# Designing a nanobody against ribosomal protein eL22

The target was the large ribosomal subunit protein eL22 from Sar.

Target sequence: MALFKKKGHGPQKKVNLKFSIDCGKVVEDKVLIMRDFEKYLRERIKVEGKKGNLGTAVNLSSSASAINLHSEIPFSKRYLKYFTKKYLKKVKIAEYLRVVATEKSKYELKYLKIHNDEEEEEA

Starting nanobody, numbered sequentially along the chain: QVQLQQSGGGLVQAGGSLRLSCAASGRTFKPIQMGWFRQAPGKEREFVGGIILAIDYTTYADSVRGRFTISRDDAKATVYLQMNSLKPEDTAVYYCATLALVTRDGEREVEYIWGQGTQVTVSS

The two are predicted to dock like this:
């Protein structure tokens, strides 16, 4: 048994990644429907190349004001941002909002505010 | 520069109907949503109903659900509140408000814009 153990490998390590998207302001203002957003993410996020099935390694949930994602496998924060932006485009509110990284593992949906010589993002 | 013009209020008997209008004017704003609010004497302003314009999704306060309906006419840039089966407790000043992207002098910002208010009085 020990002779045929994989070389250089111990027990499989799990990762414990936690990400969130704070939608509090836009939900309070009745601009975004949390249930619809969570459903979109659940249906579109691919795990092991498959949409619509997160399996047991990726857990997606929502509170009244936030999306929470926990992953036991490698999962990209930027991948979450990508689908957030796609959702905002789908419901036609992307031009009003920014998806801002507020902490290492956290995004926030913030309203657009451009002052002085800053321009809107170019198409 | 950016204005919400309200109309349609007045006095009506209980059981009656009224339709409130909220018309947007101005070139430099893009509404995300339109909301209706009301404030009775001695009470705080409360949400009545609203619409997310791009997806045509409406929500209503429990106290008015089934009696009030929001509709829109995009050609007139107008949102309506149809109020049916009116009760004395619906008496209030009604306000429309929009959350909109407003452009002014090198500035683009999402903000609330409020209408002037219209009185609705429901008599017994």
């Amino acid at each position: 048994m020990a002779l045929f153990k994989k070389k250089g490998h111990g027990p499989q390590k799990k990762v414990n990644l936690k990400f969130s998207i704070d939608c509090g302001k836009v939900v309070e203002d009745k601009v975004l429907i949390m249930r619809d957003f969570e459903k979109y993410l659940r249906e579109r996020i691919k795990v092991e190349g498959k949409k619509g099935n997160l399996g047991t390694a990726v857990n997606l949930s929502s509170s009244a004001s936030a999306i929470n994602l926990h992953s036991e496998i490698p999962f990209s924060k930027r991948y979450l941002k990508y689908f957030t932006k796609k959702y905002l485009k789908k419901v036609k509110i992307a031009e009003y909002l920014r998806v801002v990284a507020t902490e290492k593992s956290k995004y926030e949906l913030k309203y657009l505010k451009i002052h002085n010589d800053e321009e809107e993002e170019e198409a | 520069q950016v204005q919400l013009q309200q109309s349609g209020g007045g006095l009506v008997q209980a059981g009656g109907s009224l339709r409130l209008s909220c018309a947007a004017s101005g070139r430099t704003f893009k509404p995300i949503q339109m909301g209706w609010f009301r404030q009775a004497p001695g009470k705080e302003r409360e949400f009545v109903g609203g619409i997310i314009l791009a997806i045509d999704y409406t929500t209503y306060a429990d106290s008015v659900r089934g009696r009030f309906t929001i509709s829109r006419d995009d050609a007139k840039a107008t949102v309506y509140l149809q109020m049916n089966s009116l009760k004395p407790e619906d008496t209030a000043v009604y306000y429309c408000a929009t959350l909109a992207l407003v452009t002014r002098d090198g500035e683009r910002e999402v903000e609330y814009i409020w209408g002037q208010g219209t009185q609705v009085t429901v008599s017994s």

Every structure and binding effect described here was predicted by computation, and none was measured.

## I52A, I55S, L101I and R108K

The first mutant combined I52A, I55S, L101I and R108K, and it scored far below the starting design. In the original CDR2, I52 lay against target K30, V31 and I33, and I55 against target V91. In CDR3, L101 touched target Y96 and L112, while R108 bonded to the backbone of target I114 and formed a salt bridge with target E120. Shrinking both isoleucines may have removed useful hydrophobic surface, but the mutant had no reliable pose to inspect. The starting sequence remained the working design.

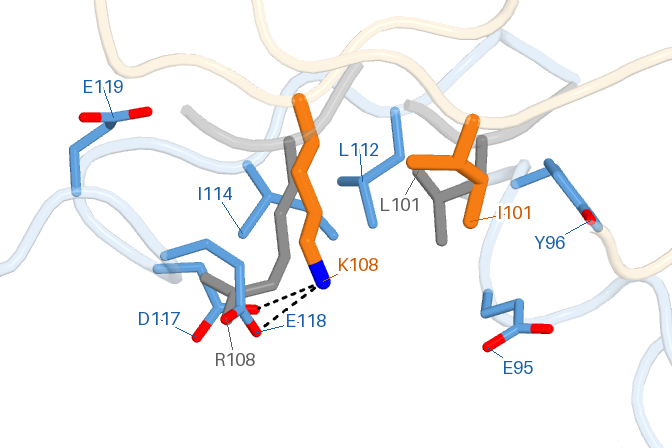
R108K and L101I near target E95, Y96, L112 and I114, with old side chains gray, new ones orange and target residues blue. These views use one predicted model apiece and draw its polar contacts as dashes; the discussion ignores those that don't recur across predictions.

## I52W, L99F, E107F and E109R

With I52W, L99F, E107F and E109R, predicted affinity was much lower, and no trustworthy complex emerged. Binder L99 had rested on target D29 and Y111, E107 had hydrogen-bonded to target H115, and E109 had lain against target K113. The aromatic replacements may have been too bulky, and R109 would have brought a positive charge near a target lysine. The mutant was discarded without any one cause being isolated.

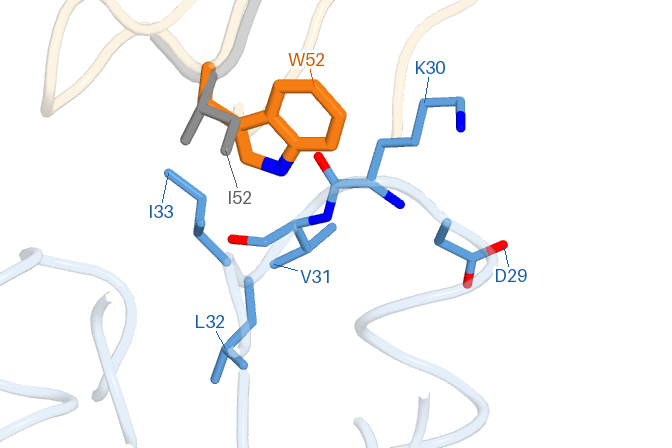
I52W laid onto the earlier design's pose, beside target K30, V31 and I33.

## K30L, I32W, Q33N and I55L

The predicted effect of K30L, I32W, Q33N and I55L was strongly negative. In the working design's CDR1, K30 formed a salt bridge with target E95, I32 nestled against target V31 and Y96, and Q33 hydrogen-bonded to the backbone of target D29. Leucine cannot form a salt bridge, tryptophan needs much more room, and asparagine has a shorter reach than glutamine. Any of these might have mattered, as might the reshaped contact of binder position 55 with target V91. The mutant's placement was too uncertain to say, and it was dropped.

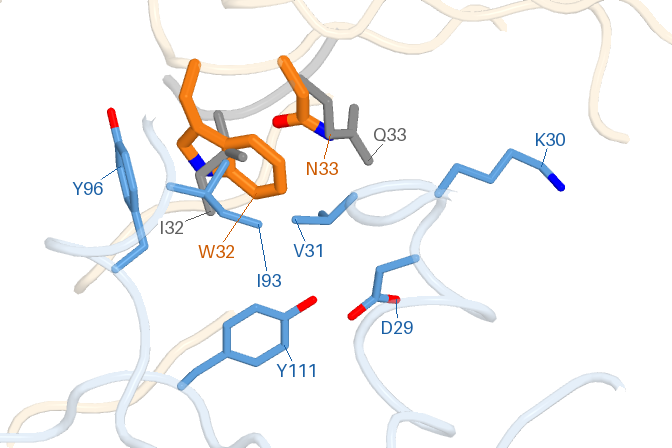
I32W and Q33N superimposed on the earlier pose, with target D29, V31 and Y96.

## D105R

D105R, in CDR3, ranked about level with the working design. Neither the aspartate nor the arginine made a lasting contact with the target, which probably explains why a full charge reversal mattered so little. The substitution was not adopted here.

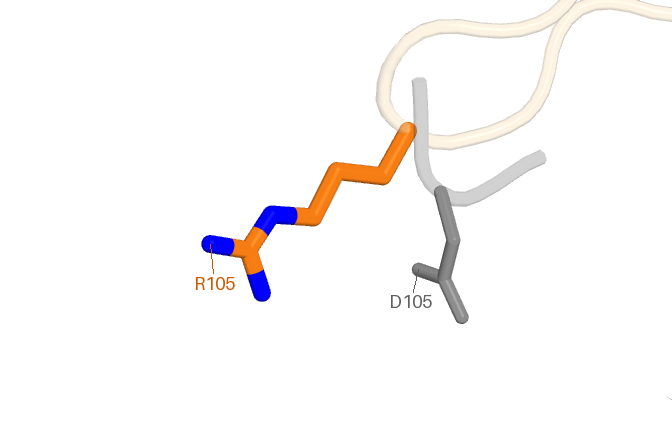
D105R with the old binder laid onto the new pose, and no target residue near enough to draw.

## Q33Y, A54E, Y57M and R108H

The mutant carrying Q33Y, A54E, Y57M and R108H ranked far lower and was set aside. Binder A54 had sat against target K92, and Y57 against target I33. Glutamate might seem a natural partner for that lysine, but the same mutant also replaced the side chains that bonded to target D29 and E120. With no dependable pose, these effects could not be separated.

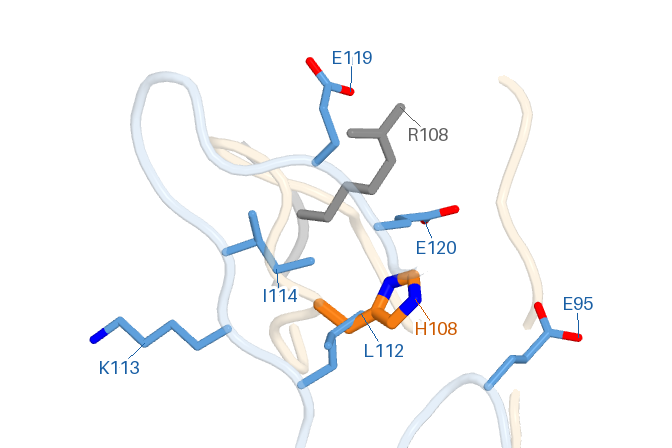
R108H placed on the earlier design's pose, near target L112, I114 and E120.

## I32V, G106L, E107L and R108K

Together, I32V, G106L, E107L and R108K scored below the working design. Binder V32 kept target Y96 but exchanged V31 for K92 and I93. In CDR3, L107 lay against target K113 instead of bonding to H115, and K108 lacked the salt bridge to target E120. The backbone bonds from binder positions 106 and 108 to target N116 and I114 survived.

Unchanged residues were affected too: binder K30 lost target E95 and Y96, and binder P31 lost its backbone hydrogen bond to target Y96. New contacts elsewhere, such as binder A54 with target V91, apparently did not compensate. None of the substitutions was kept.

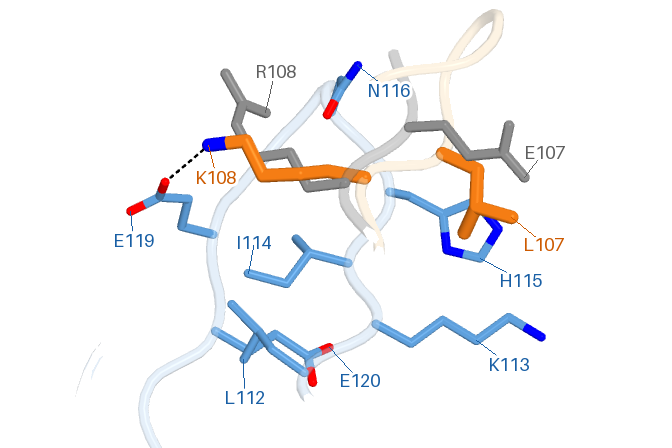
R108K and E107L alongside target K113, I114, H115 and E120.

## Q33F, L101I, G106Y and E107V

Predicted affinity was also lower for Q33F, L101I, G106Y and E107V. Binder F33 gave up the hydrogen bond to target D29 and leaned on target K30 and V31, while V107 moved from target H115 to K113. Binder I101 and Y106 preserved their predecessors' contacts. Once again, binder K30 and P31 lost their hold on target E95 and Y96. This shared loss suggested that added nonpolar contact was a poor exchange for the polar bonds of CDR1. The working design stood.

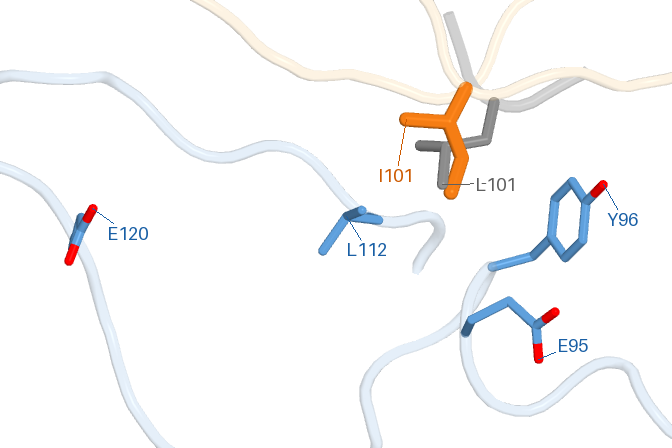
L101I next to target E95, Y96 and L112.

## I32L

I32L alone had an essentially neutral predicted effect. The leucine kept target V31 and Y96 and also reached I93, while binder I52 lost touch with target I33. This hydrophobic patch seemed to accept either isomer, and isoleucine stayed in the working design.

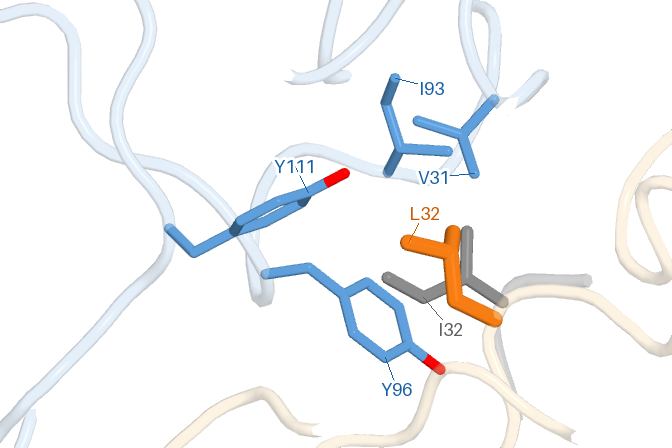
I32L among target V31, I93, Y96 and Y111.

## I32L, D105R, R108K and Y112R

The combination of I32L, D105R, R108K and Y112R ranked higher than the working design. Binder Y112 had hydrogen-bonded to target D29, and R112 formed a salt bridge there, pairing a positive charge with the carboxylate. Binder K108 lost target E120 but kept its backbone bond to I114 and touched target L112. Binder L32 again reached target I93, R105 remained free of steady contact, and Q33 gained contact with target V31.

Since I32L and D105R had each been neutral alone, the new salt bridge was a plausible source of the gain, though no mutant isolated it. All four substitutions entered the working design.

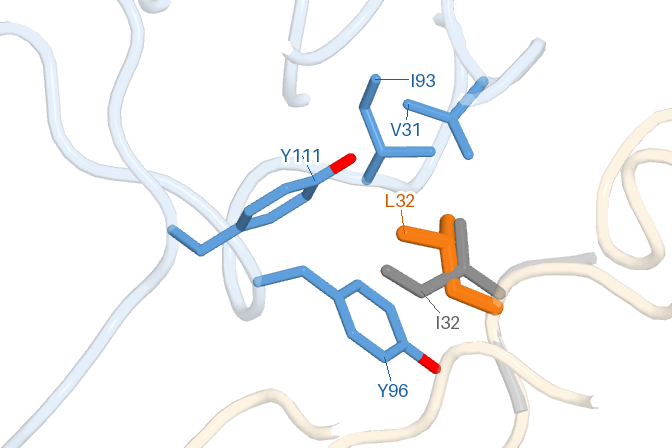
I32L in this combination, beside target V31, I93 and Y96.

## L32I, I52M, T59G and L101I

L32I, I52M, T59G and L101I had a large negative predicted effect and left no credible pose. Isoleucine had already been tolerated at binder position 32, so suspicion fell more on the other changes. Binder I52 had contacted target K30 and V31, T59 had only grazed target K30, and L101 had rested on target Y96. A flexible methionine and a glycine could have loosened CDR2, but this remained conjecture. The mutant was not retained.

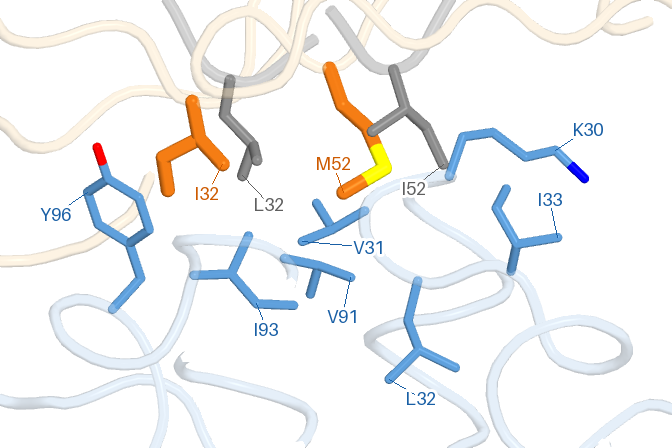
I52M and L32I with target K30, V31, I33, I93 and Y96.

## P31Y

P31Y scored below the working design. The proline's backbone had hydrogen-bonded to target Y96, whereas the tyrosine lay against target K92 and the nanobody shifted. Binder R27 gained bonds to target E95 and Y96, but binder K30 lost its salt bridge and binder L32 left target V31 and I93. Proline restricts the backbone and may have held CDR1 in a shape that supported these contacts. It was kept.

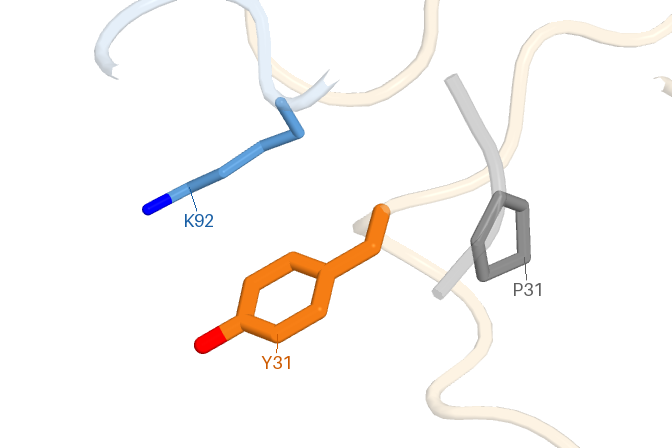
P31Y near target K92, with the old binder overlaid on the new pose.

## I55N

For I55N, predicted affinity was higher. The isoleucine had simply rested against target V91, while the asparagine hydrogen-bonded to that residue's backbone. Nearby, binder T59 took up contact with target K30 as I52 lost it, and binder Q33 no longer touched target V31. The new bond was the likeliest reason for the gain: even a hydrophobic target residue offers polar main-chain atoms to a suitably placed amide. N55 joined the working design.

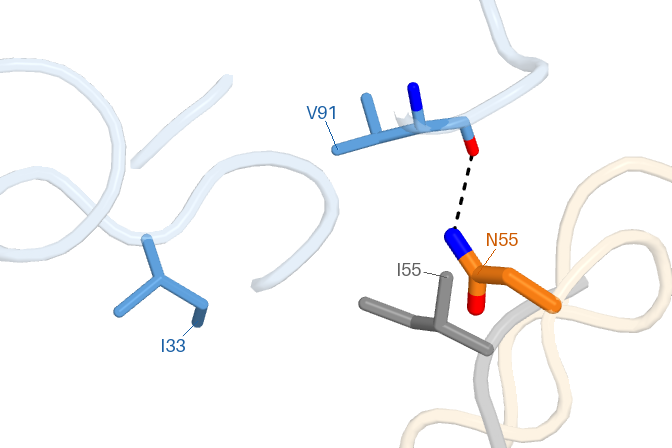
I55N beside target V91 and I33.

## K108R

Restoring arginine with K108R left the ranking about unchanged. Both residues bonded to target I114 through the backbone, and the earlier salt bridge to target E120 did not return, although binder V110 gained side-chain contact with target L112. The choice between these basic side chains seemed unimportant, which indirectly pointed to Y112R as the source of the earlier gain. Lysine stayed.

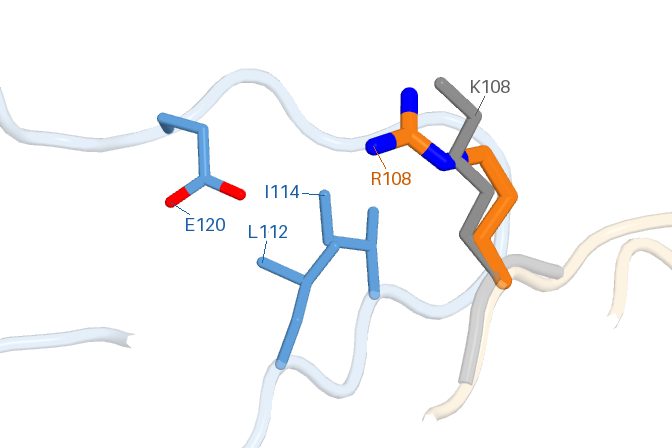
K108R with target L112, I114 and E120.

## P31R, A54F, N55D and V110A

The set P31R, A54F, N55D and V110A scored far below the working design and could not be placed reliably. It removed the CDR1 proline, put a large ring where binder A54 met target K92, and replaced the amide bonded to target V91 with a carboxylate. It also trimmed binder V110, which had lain against target Y96 and Y111. Only the proline's replacement had been unfavorable in a single mutant, and that was with tyrosine. Nothing was carried forward.

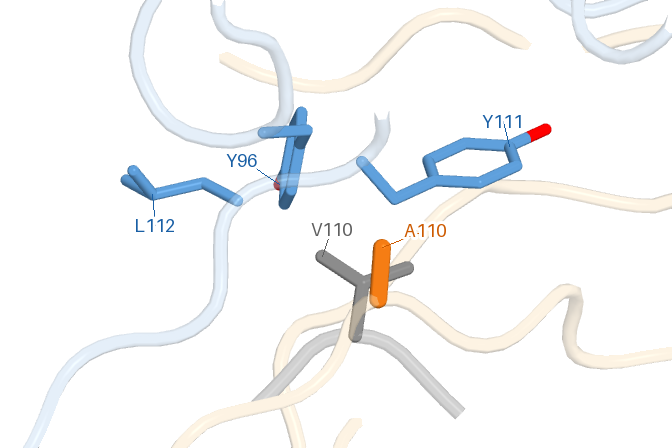
V110A facing target Y96, Y111 and L112.

## A54L, E109Y, V110T and R112E

With A54L, E109Y, V110T and R112E, the mutant ranked much lower and yielded no convincing complex. Binder E112 would have faced target D29 with a like charge, and T110 would have brought a hydroxyl to the aromatic surface of target Y96 and Y111. The other substitutions enlarged the side chains meeting target K92 and K113. Repulsion was a reasonable but unproven explanation, and the mutant was rejected.

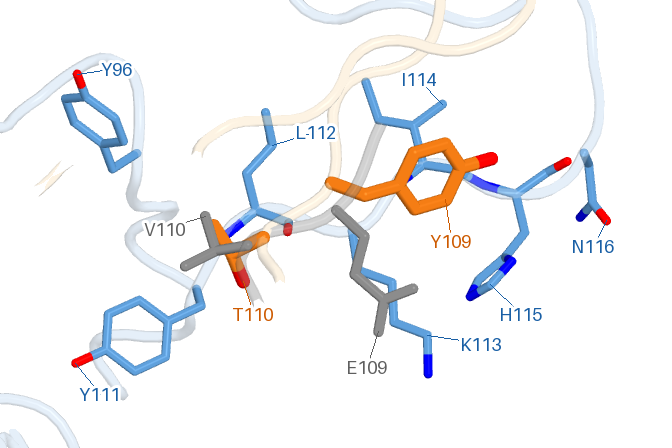
V110T and E109Y laid onto the earlier pose, near target Y96, Y111, L112 and K113.

## The resulting design

The best design overall carried I32L, I55N, D105R, R108K and Y112R. It ranked far above the starting nanobody, and its interface was predicted with confidence.

Final sequence: QVQLQQSGGGLVQAGGSLRLSCAASGRTFKPLQMGWFRQAPGKEREFVGGIILANDYTTYADSVRGRFTISRDDAKATVYLQMNSLKPEDTAVYYCATLALVTRRGEKEVERIWGQGTQVTVSS

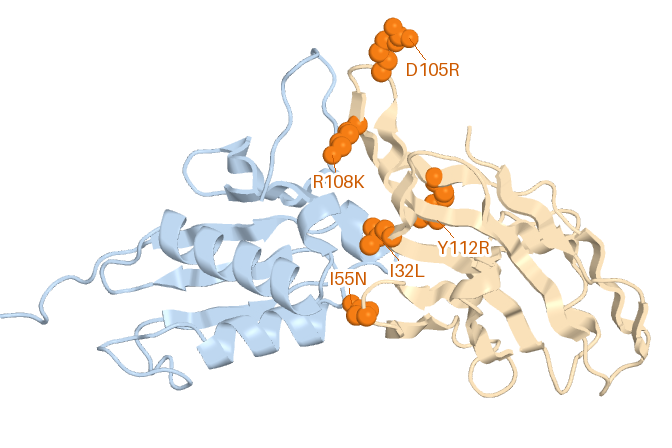
The whole final complex, with the target pale blue, the binder pale orange and side chains that differ from the start as orange spheres.

## What this target wants from a binder

The predictions favored a hydrophobic center bordered by well-placed polar groups. At the center, target Y96 and its neighbors V31, I93, Y111 and L112 were covered by aliphatic binder residues: leucine or isoleucine at 32, together with I52, L99, L101 and V110. Around them, the favored binder had K30 and R112 paired with target E95 and D29, the amides of Q33 and N55 bonded to the backbones of target D29 and V91, and proline at 31. Its CDR3 also formed backbone bonds with target L112 and I114. Binder position 108 accepted lysine or arginine, and 105 accepted either charge.

The clearest thing to avoid was disturbing CDR1's bonds to target E95 and Y96, as replacing binder P31 with tyrosine did. The predictions also disfavored mutants with bulkier residues at binder positions 32, 33, 52 or 54, nonpolar ones at 107, or an acid at 112, although these changes were only tested in combinations.